# Nanobody design against a bacterial LexA family protein

The target was a bacterial LexA family protein, possibly a single domain of it. The site combined strand residues (Asp44, Leu68, Phe70, Ile74, Pro75 and Glu96 to Gly99) with loop residues (Arg45, Ile47 to Ala49, Gly73 and Leu89 to Leu95).

Target sequence: MAFGGCVRKMCWPDAYPAATYLVRIRGDSLRDLGILDGDIAVVDRSIEARQGQVVVAVVRGEFTAKVLMFEGGIPVLRAANADYPDIRLQPEEDLEVFGVVTSIVCRGLVAA

The binder was a 122-residue nanobody (VHH), numbered sequentially along its chain rather than by an antibody scheme.

Starting sequence: QVQLQESGGGLVQAGGSLRLSCAVSGSIPSFKTMDWYRQAPGKQRELVASLSGRGDTNYADSVKGRFTITRDNAKNTVYLQMNSLKPEDTAVYYCHAIAYILRPGSRSADYWGQGTQVTVSS

The predicted pose of the binder on its target:
Amino acid sequence: MAFGGCVRKMCWPDAYPAATYLVRIRGDSLRDLGILDGDIAVVDRSIEARQGQVVVAVVRGEFTAKVLMFEGGIPVLRAANADYPDIRLQPEEDLEVFGVVTSIVCRGLVAA
Amino acid sequence: QVQLQESGGGLVQAGGSLRLSCAVSGSIPSFKTMDWYRQAPGKQRELVASLSGRGDTNYADSVKGRFTITRDNAKNTVYLQMNSLKPEDTAVYYCHAIAYILRPGSRSADYWGQGTQVTVSS
């Protein structure tokens, strides 16, 4: 599922840089990193993505949040959840990184 | 910044061999493809050989079985081994690369070298 419609900059007194975006997480593909459905990811668009970082990327026209890995110099988008397969690029496919997830804001501070 | 620099061109007799090198320097990205193109006088630039990041190769029909593209990741260098050279292989050979976009807002990462002359005499 794409992150449709929930991208906005967070406004703090100690505000994030201008290239910082708030993205709502949908689904549980990053569950093993403690990133849950409905969490807000703080996304930095000013930095280059590196192996091991959680990224928001566009693949096959769809936004996704995954761990960026490389195999033989080829980007692989890996879930932090064994129920999800790696997203592997075909030779002619593009990967576009939207930004690097630098922190997670939980969707609520109120216990259930 | 990424720069591609070709070397290894020159004059060779028909039936001979040359190996072209394309050295990649600067802030080296993850390349989606690395290719060799050539342009003979009065002709359009044409793809000769292509190497994907996965190692898949593709060759123009006119060079299949004679040319081999390889990569040495430790040296950030792509090679074109050219065997059984023919006068019709005479051209300027260009290294070309396309990188994955890992920095948001980056422009297209399409890189060209300056070219190296290959001349095959009969």
């Amino acid at each position: 599922m794409a992150f449709g419609g929930c991208v906005r900059k967070m406004c703090w007194p100690d505000a994030y840089p201008a290239a910082t975006y708030l993205v709502r997480i949908r689904g549980d593909s990053l569950r093993d990193l403690g990133i849950l459905d409905g969490d807000i990811a703080v996304v930095d668009r000013s930095i280059e993505a590196r192996q091991g970082q959680v990224v928001v990327a566009v693949v096959r026209g769809e936004f996704t949040a995954k761990v960026l890995m490389f195999e033989g110099g080829i980007p692989v988008l890996r879930a932090a959840n064994a129920d999800y397969p790696d997203i592997r690029l075909q030779p002619e496919e593009d990967l576009e990184v939207f930004g690097v997830v630098t922190s997670i804001v939980c969707r609520g501070l109120v216990a259930a | 910044q990424v720069q591609l620099q070709e070397s290894g061109g020159g004059l060779v007799q028909a039936g001979g061999s040359l190996r072209l090198s394309c050295a990649v320097s600067g802030s080296i990205p993850s390349f989606k493809t690395m290719d060799w193109y050539r342009q003979a006088p009065g002709k359009q630039r044409e793809l000769v050989a292509s190497l994907s990041g996965r190692g898949d190769t593709n060759y123009a029909d006119s060079v299949k079985g004679r040319f081999t593209i390889t990569r040495d990741n430790a040296k950030n260098t792509v090679y074109l081994q050219m065997n059984s050279l023919k006068p019709e292989d005479t051209a300027v050979y260009y290294c070309h690369a396309i990188a994955y976009i890992l920095r948001p807002g980056s422009r297209s990462a399409d890189y060209w070298g300056q070219g190296t002359q290959v001349t095959v005499s009969s």

All structures and binding effects described here were computed, and none were measured. Each mutant was built from, and compared with, the best design up to that point, called the parent. The starting design could not be placed reliably on the target.

## Ile101→Val

This change shortened a CDR3 side chain by one carbon. With the parent's placement uncertain, Ile101 had no known partners. The mutant was predicted to be about neutral for binding and was not kept. Its placement was uncertain too, so no contacts could explain the result.

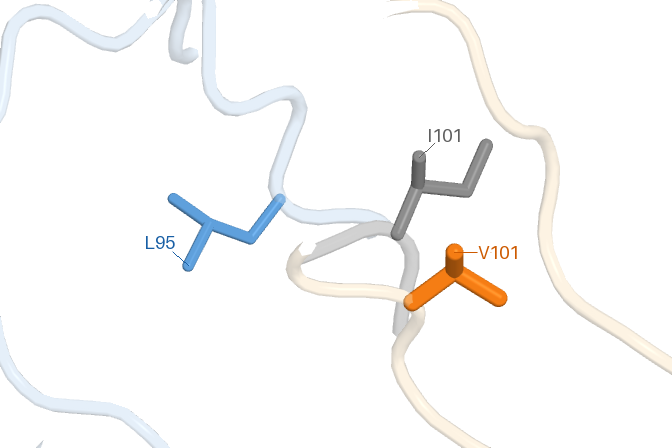
Ile101→Val beside target Leu95, with the old side chain gray, the new one orange and target residues blue. Throughout, dashed lines are the polar contacts of just the one model drawn; the discussion ignores those that don't recur across predictions.

## Tyr100→Leu

Tyr100, in CDR3, likewise had no contacts that could be assigned. With leucine there, the target was expected to be held more weakly, and tyrosine stayed. The mutant also lacked a dependable pose, so it was only a guess that the aromatic ring or its hydroxyl was being missed.

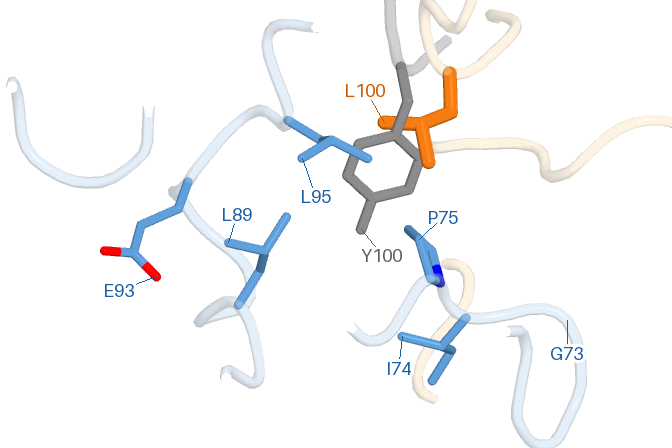
Tyr100→Leu with target Ile74, Pro75, Leu89, Glu93 and Leu95.

## Asp56→Asn

This change removed a negative charge from CDR2, at a position with no established partners. Incorporating it left predicted affinity about the same, and it was dropped. The binding mode remained unresolved, and nothing suggested that this charge mattered.

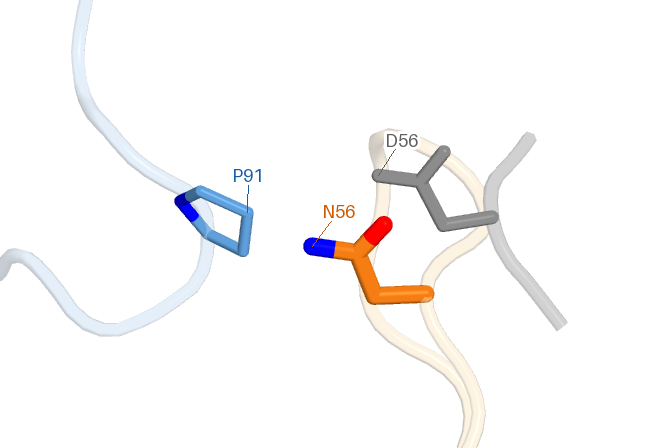
Asp56→Asn with target Pro91.

## Gly53→Phe

Gly53, in CDR2, had no side chain and no identifiable contacts. Phenylalanine was predicted to be strongly beneficial for binding, and this mutant became the parent. The nanobody now took a defined pose, with the ring against target Ile74, Gln90 and Pro91. Covering this largely nonpolar patch probably supplied an anchor that glycine could not.

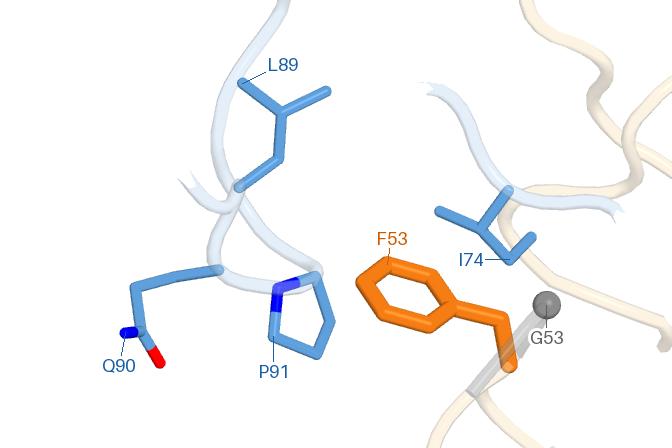
Gly53→Phe with target Ile74, Leu89, Gln90 and Pro91.

## Phe53→Val

Valine replaced the CDR2 ring that lay against target Ile74, Gln90 and Pro91. The model had the target held much more weakly, so Phe53 remained.

Val53 touched target Gly73 and Ile74, apparently too short to span the patch. Binder Lys32 lost target Glu92, and binder Ser52 lost target Pro91. CDR3 rearranged as well: Gly105 gave up its backbone hydrogen bond to target Val97, while Ile101 formed backbone bonds to target Leu95 and Val97 and touched Glu96. The ring thus seemed to help position the whole binder.

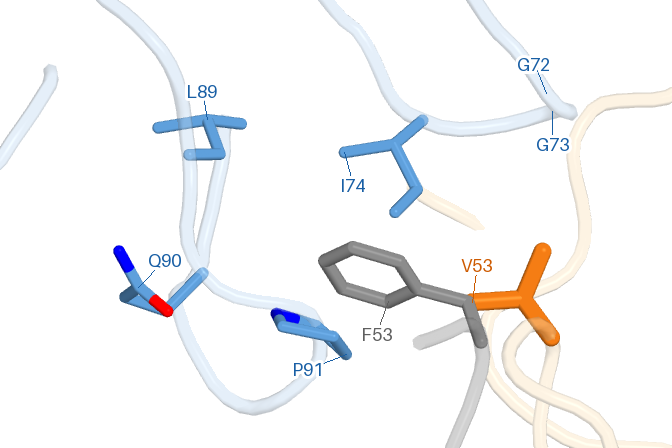
Phe53→Val with target Gly73, Ile74, Gln90 and Pro91.

## Leu102→Ala

Leu102, in CDR3, rested against target Phe70 and made a backbone hydrogen bond to target Ala49. Trimming it to alanine reduced predicted affinity, and the change was not kept.

Ala102 retained the bond and touched Ala49, but no longer reached Phe70, probably leaving nonpolar space unfilled. Binder Tyr100 traded target Leu95 for Ile74, binder Arg103 met target Glu48, and binder Gly105 lost its backbone bond to target Val97.

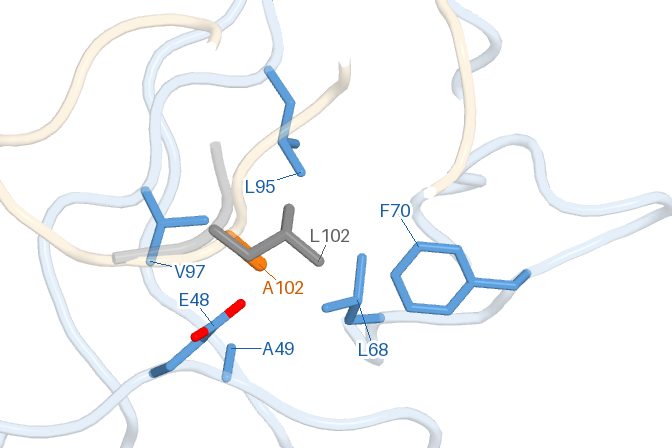
Leu102→Ala with target Ala49, Leu68, Phe70, Leu95 and Val97.

## Pro104→Val

Pro104, in CDR3, nestled against target Arg45, Val97, Phe98 and Gly99. Valine was predicted to be highly detrimental to binding, and the parent was unchanged. The mutant had no reliable pose. Valine is similar in size but lacks the ring that restrains proline's backbone, so the loop may have lost the shape that fitted this surface.

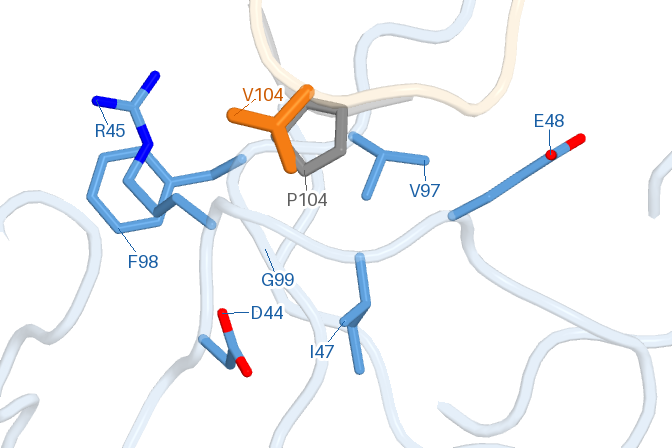
Pro104→Val with target Arg45, Ile47, Val97, Phe98 and Gly99.

## Leu102→Tyr

Tyrosine replaced the CDR3 leucine that touched target Phe70 and bonded through its backbone to target Ala49. The mutant was expected to hold the target far more weakly and was discarded. It could not be placed with any certainty. The surroundings were mostly nonpolar, and the hydroxyl may have been crowded or buried without a hydrogen-bond partner.

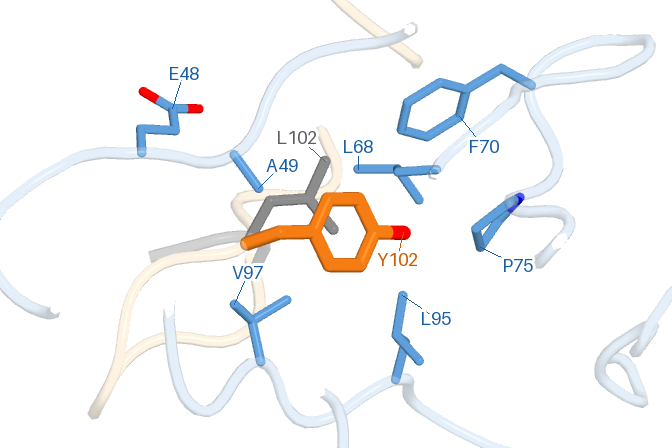
Leu102→Tyr with target Ala49, Leu68, Phe70, Pro75, Leu95 and Val97.

## Leu102→Phe

The same leucine, with its contact to target Phe70 and backbone bond to target Ala49, was changed to phenylalanine. This boosted predicted affinity, and the mutant became the parent.

Phe102 kept the bond and settled among target Ala49, Leu68, Phe70, Pro75, Leu95 and Val97, although binder Lys32 lost contact with target Glu92. The series suggested a hydrophobic pocket that alanine and leucine underfilled. Since tyrosine differs from phenylalanine only by its hydroxyl, that group was the likely source of its poor showing.

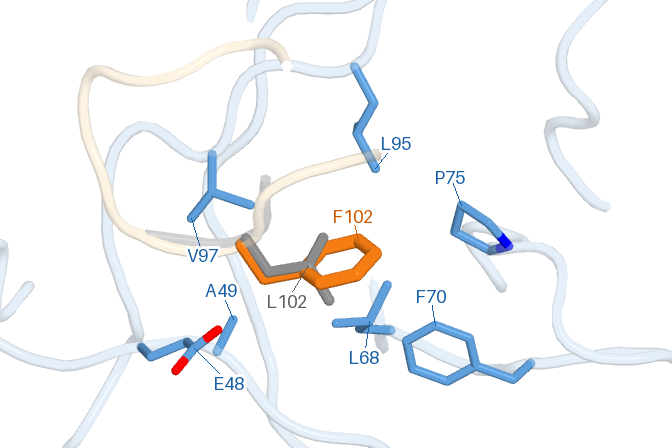
Leu102→Phe with target Ala49, Leu68, Phe70, Pro75, Leu95 and Val97.

## Ser106→Arg

Ser106, in CDR3, only grazed target Leu95, Glu96 and Val97. Arginine was computed to be roughly neutral for binding, and serine stayed. Arg106 just brushed Glu96 and formed no salt bridge. The side chain probably faced solvent, where a positive charge gained little from the acidic residues nearby.

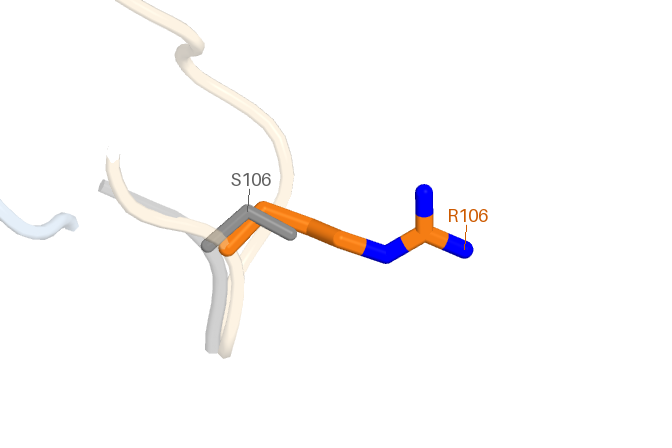
Ser106→Arg, with no target residue near enough to be drawn.

## Ser108→Thr

Ser108, in CDR3, made no consistent contact with the target. With threonine there, the target was predicted to be held more tightly, and the change was carried forward.

Thr108 made only glancing contact with target Asp94. Meanwhile, binder Lys32 lost a hydrogen bond to the backbone of target Glu93, and binder Tyr100 lost contact with target Leu95. These contacts did not explain the gain, though the branched side chain may have steadied the loop.

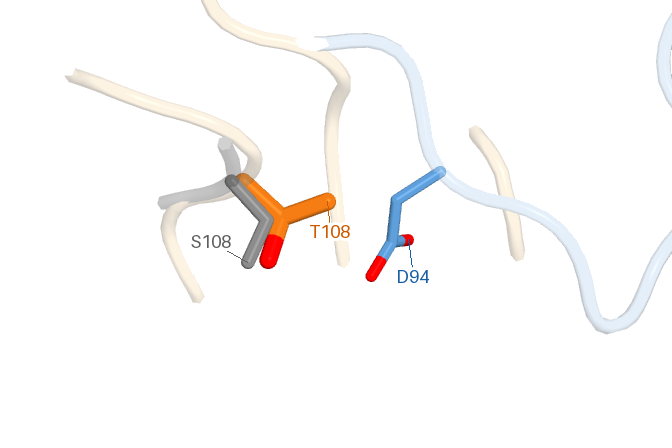
Ser108→Thr with target Asp94.

## Gly105→Tyr

Gly105, in CDR3, formed a backbone hydrogen bond with target Val97. Incorporating tyrosine sharply reduced predicted affinity, so glycine was retained. No dependable pose emerged. This close approach to the target strand probably left little room for a large side chain, or required backbone angles that glycine adopts most easily.

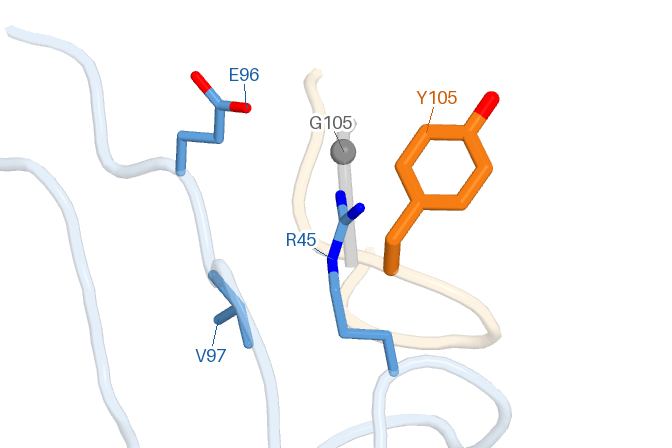
Gly105→Tyr laid onto the parent's pose, with target Arg45, Glu96 and Val97.

## Arg107→Ser

Arg107, in CDR3, lay along target Asp94 and Glu96 and formed a salt bridge with Glu96. Serine was predicted to be very detrimental to binding and was not adopted. The mutant lost its defined placement. A short, neutral side chain could supply neither the reach nor the charge that appeared to suit this acidic stretch.

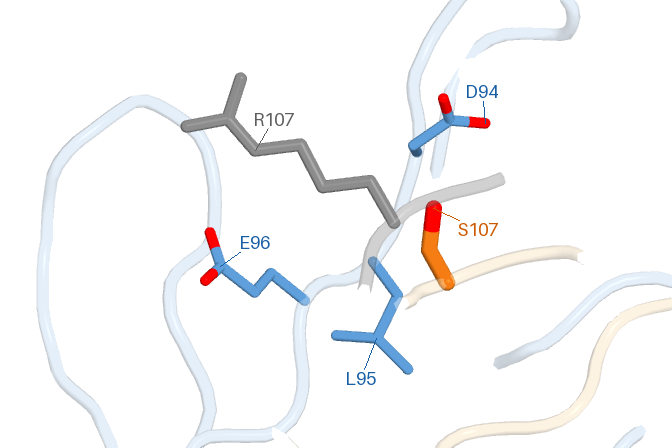
Arg107→Ser with target Asp94, Leu95 and Glu96.

## Ser52→Asn

Ser52, in CDR2, touched target Pro91. With asparagine in its place, the target was expected to be held more tightly, and this mutant became the parent.

Asn52 still touched Pro91, and its neighbor Phe53 now also reached target Leu89. Since asparagine gained no partner of its own, the benefit may have been indirect, through better seating of the adjacent ring.

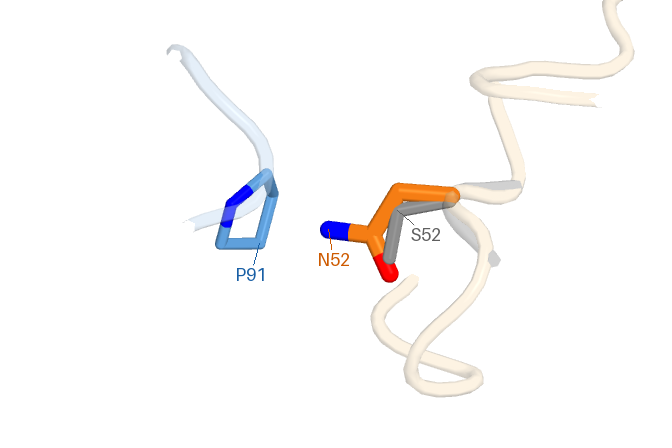
Ser52→Asn with target Pro91.

## Tyr100→Asp

In this parent, CDR3 Tyr100 leaned on target Pro75 and Leu89 and hydrogen-bonded to the backbone of target Glu93. Aspartate greatly reduced predicted affinity and was not kept. The mutant could not be positioned reliably. The change probably sacrificed both the nonpolar contact and the bond, while bringing negative charge toward an acidic target loop.

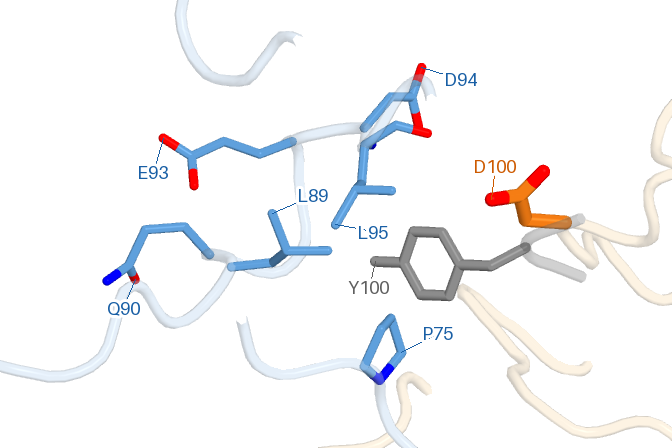
Tyr100→Asp laid onto the parent's pose, with target Pro75, Leu89, Glu93, Asp94 and Leu95.

## Tyr100→Arg

Arginine was next substituted for the tyrosine that touched target Pro75 and Leu89 and bonded to the Glu93 backbone. It was predicted to be strongly detrimental to binding, and Tyr100 stayed. The pose again became uncertain. A charge complementary to the acidic loop was apparently no substitute for a ring on the nonpolar surface.

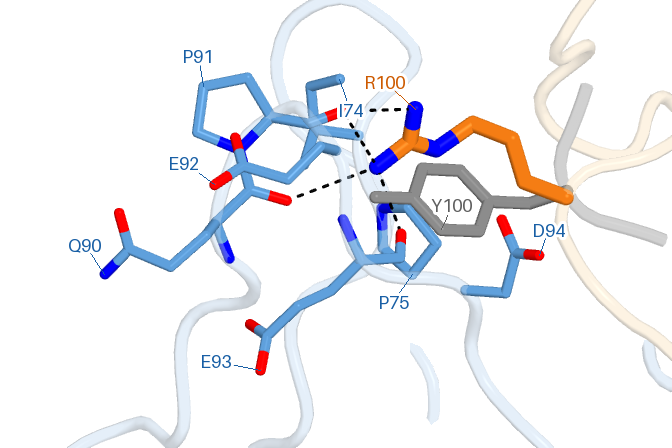
Tyr100→Arg with target Pro75, Glu92, Glu93 and Asp94.

## Phe53→Arg

Phe53, in CDR2, by now covered target Ile74, Leu89, Gln90 and Pro91. With arginine, the target was predicted to be held far more weakly, so the parent stood. The mutant had no settled pose. Arginine offered the length that valine lacked, but its flexible, charged side chain was probably a poor match for this mostly hydrophobic patch.

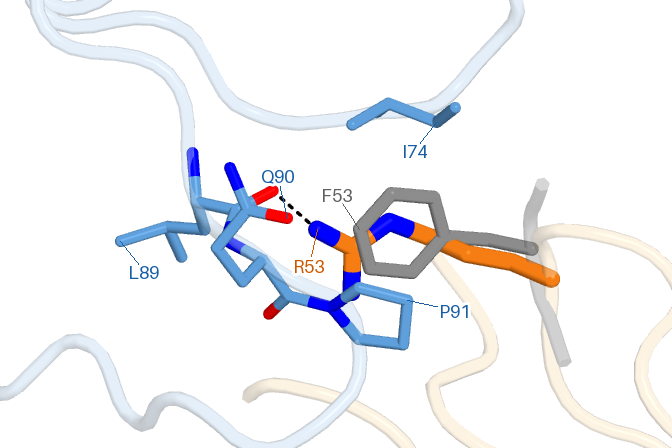
Phe53→Arg with target Ile74, Leu89, Gln90 and Pro91.

## Pro104→Ile

In this parent, CDR3 Pro104 sat against target Arg45, Ile47, Phe98 and Gly99. Incorporating isoleucine lowered predicted affinity steeply, and proline was retained. As with valine, no trustworthy pose remained. Both branched replacements were hydrophobic, suggesting that proline's compact shape or backbone restraint was what mattered.

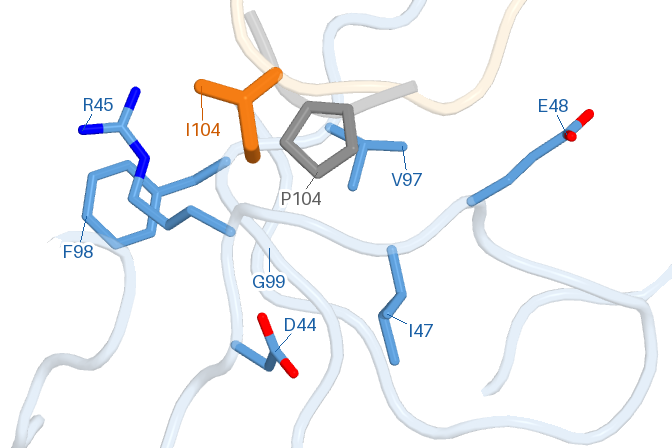
Pro104→Ile with target Arg45, Ile47, Val97, Phe98 and Gly99.

## Tyr100→Glu

Glutamate replaced CDR3 Tyr100, with its contacts to target Pro75 and Leu89 and its bond to the Glu93 backbone. The change was predicted to be severely detrimental to binding and was dropped. Its placement was unreliable, despite a longer reach than aspartate. Leucine and both signs of charge had all fared worse than tyrosine, consistent with a need for a ring carrying a hydrogen-bond donor.

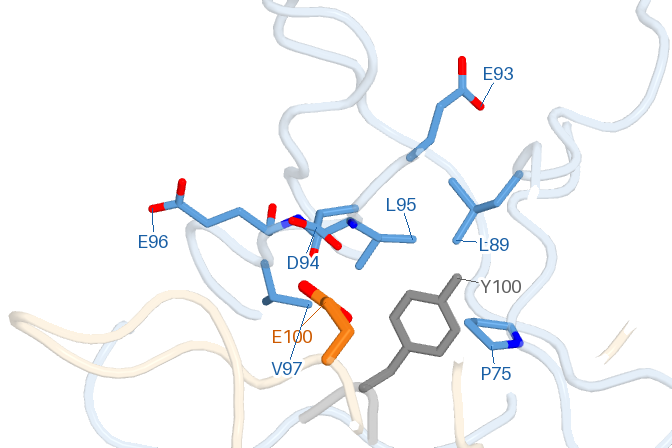
Tyr100→Glu laid onto the parent's pose, with target Pro75, Leu89, Glu93, Asp94 and Glu96.

## The final design

The best design carried Ser52→Asn + Gly53→Phe + Leu102→Phe + Ser108→Thr. It was predicted to bind far better than the starting nanobody, with a confidently modelled interface.

Final sequence: QVQLQESGGGLVQAGGSLRLSCAVSGSIPSFKTMDWYRQAPGKQRELVASLNFRGDTNYADSVKGRFTITRDNAKNTVYLQMNSLKPEDTAVYYCHAIAYIFRPGSRTADYWGQGTQVTVSS

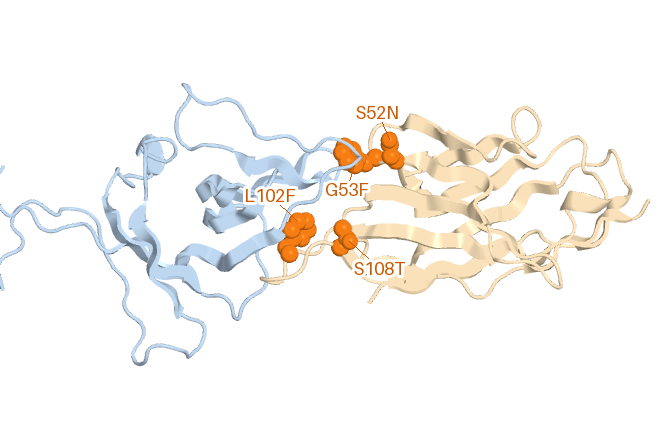
The final complex, with the target pale blue, the binder pale orange and the side chains that differ from the start as orange spheres.

## What this target wants from a binder

The predictions favored aromatic side chains at three binder positions. Phe53 covered the target patch of Ile74, Leu89, Gln90 and Pro91. Phe102 filled the pocket lined by target Ala49, Leu68, Phe70, Pro75, Leu95 and Val97. Tyr100 combined nonpolar contact at target Pro75 and Leu89 with a hydrogen bond to the Glu93 backbone.

They also favored a closely fitted CDR3, with Pro104 against the target surface around Phe98, Gly105 bonded to the target Val97 backbone, and Arg107 paired with target Glu96. At the rim, Asn52 and Thr108 helped for less clear reasons. Binder Ser30 bonded to the target Gly73 backbone, binder Lys32 formed a salt bridge with target Asp94, and binder Arg54 touched target Pro91, but those three positions were never varied.

The predictions argued against small or charged residues at binder position 53, leucine or charge at 100, a short side chain or a ring hydroxyl at 102, branched replacements for proline at 104, bulk at 105, and loss of arginine at 107. Positive charge was favored where it made a specific salt bridge, while adding it merely near the target's acidic loop brought no predicted gain.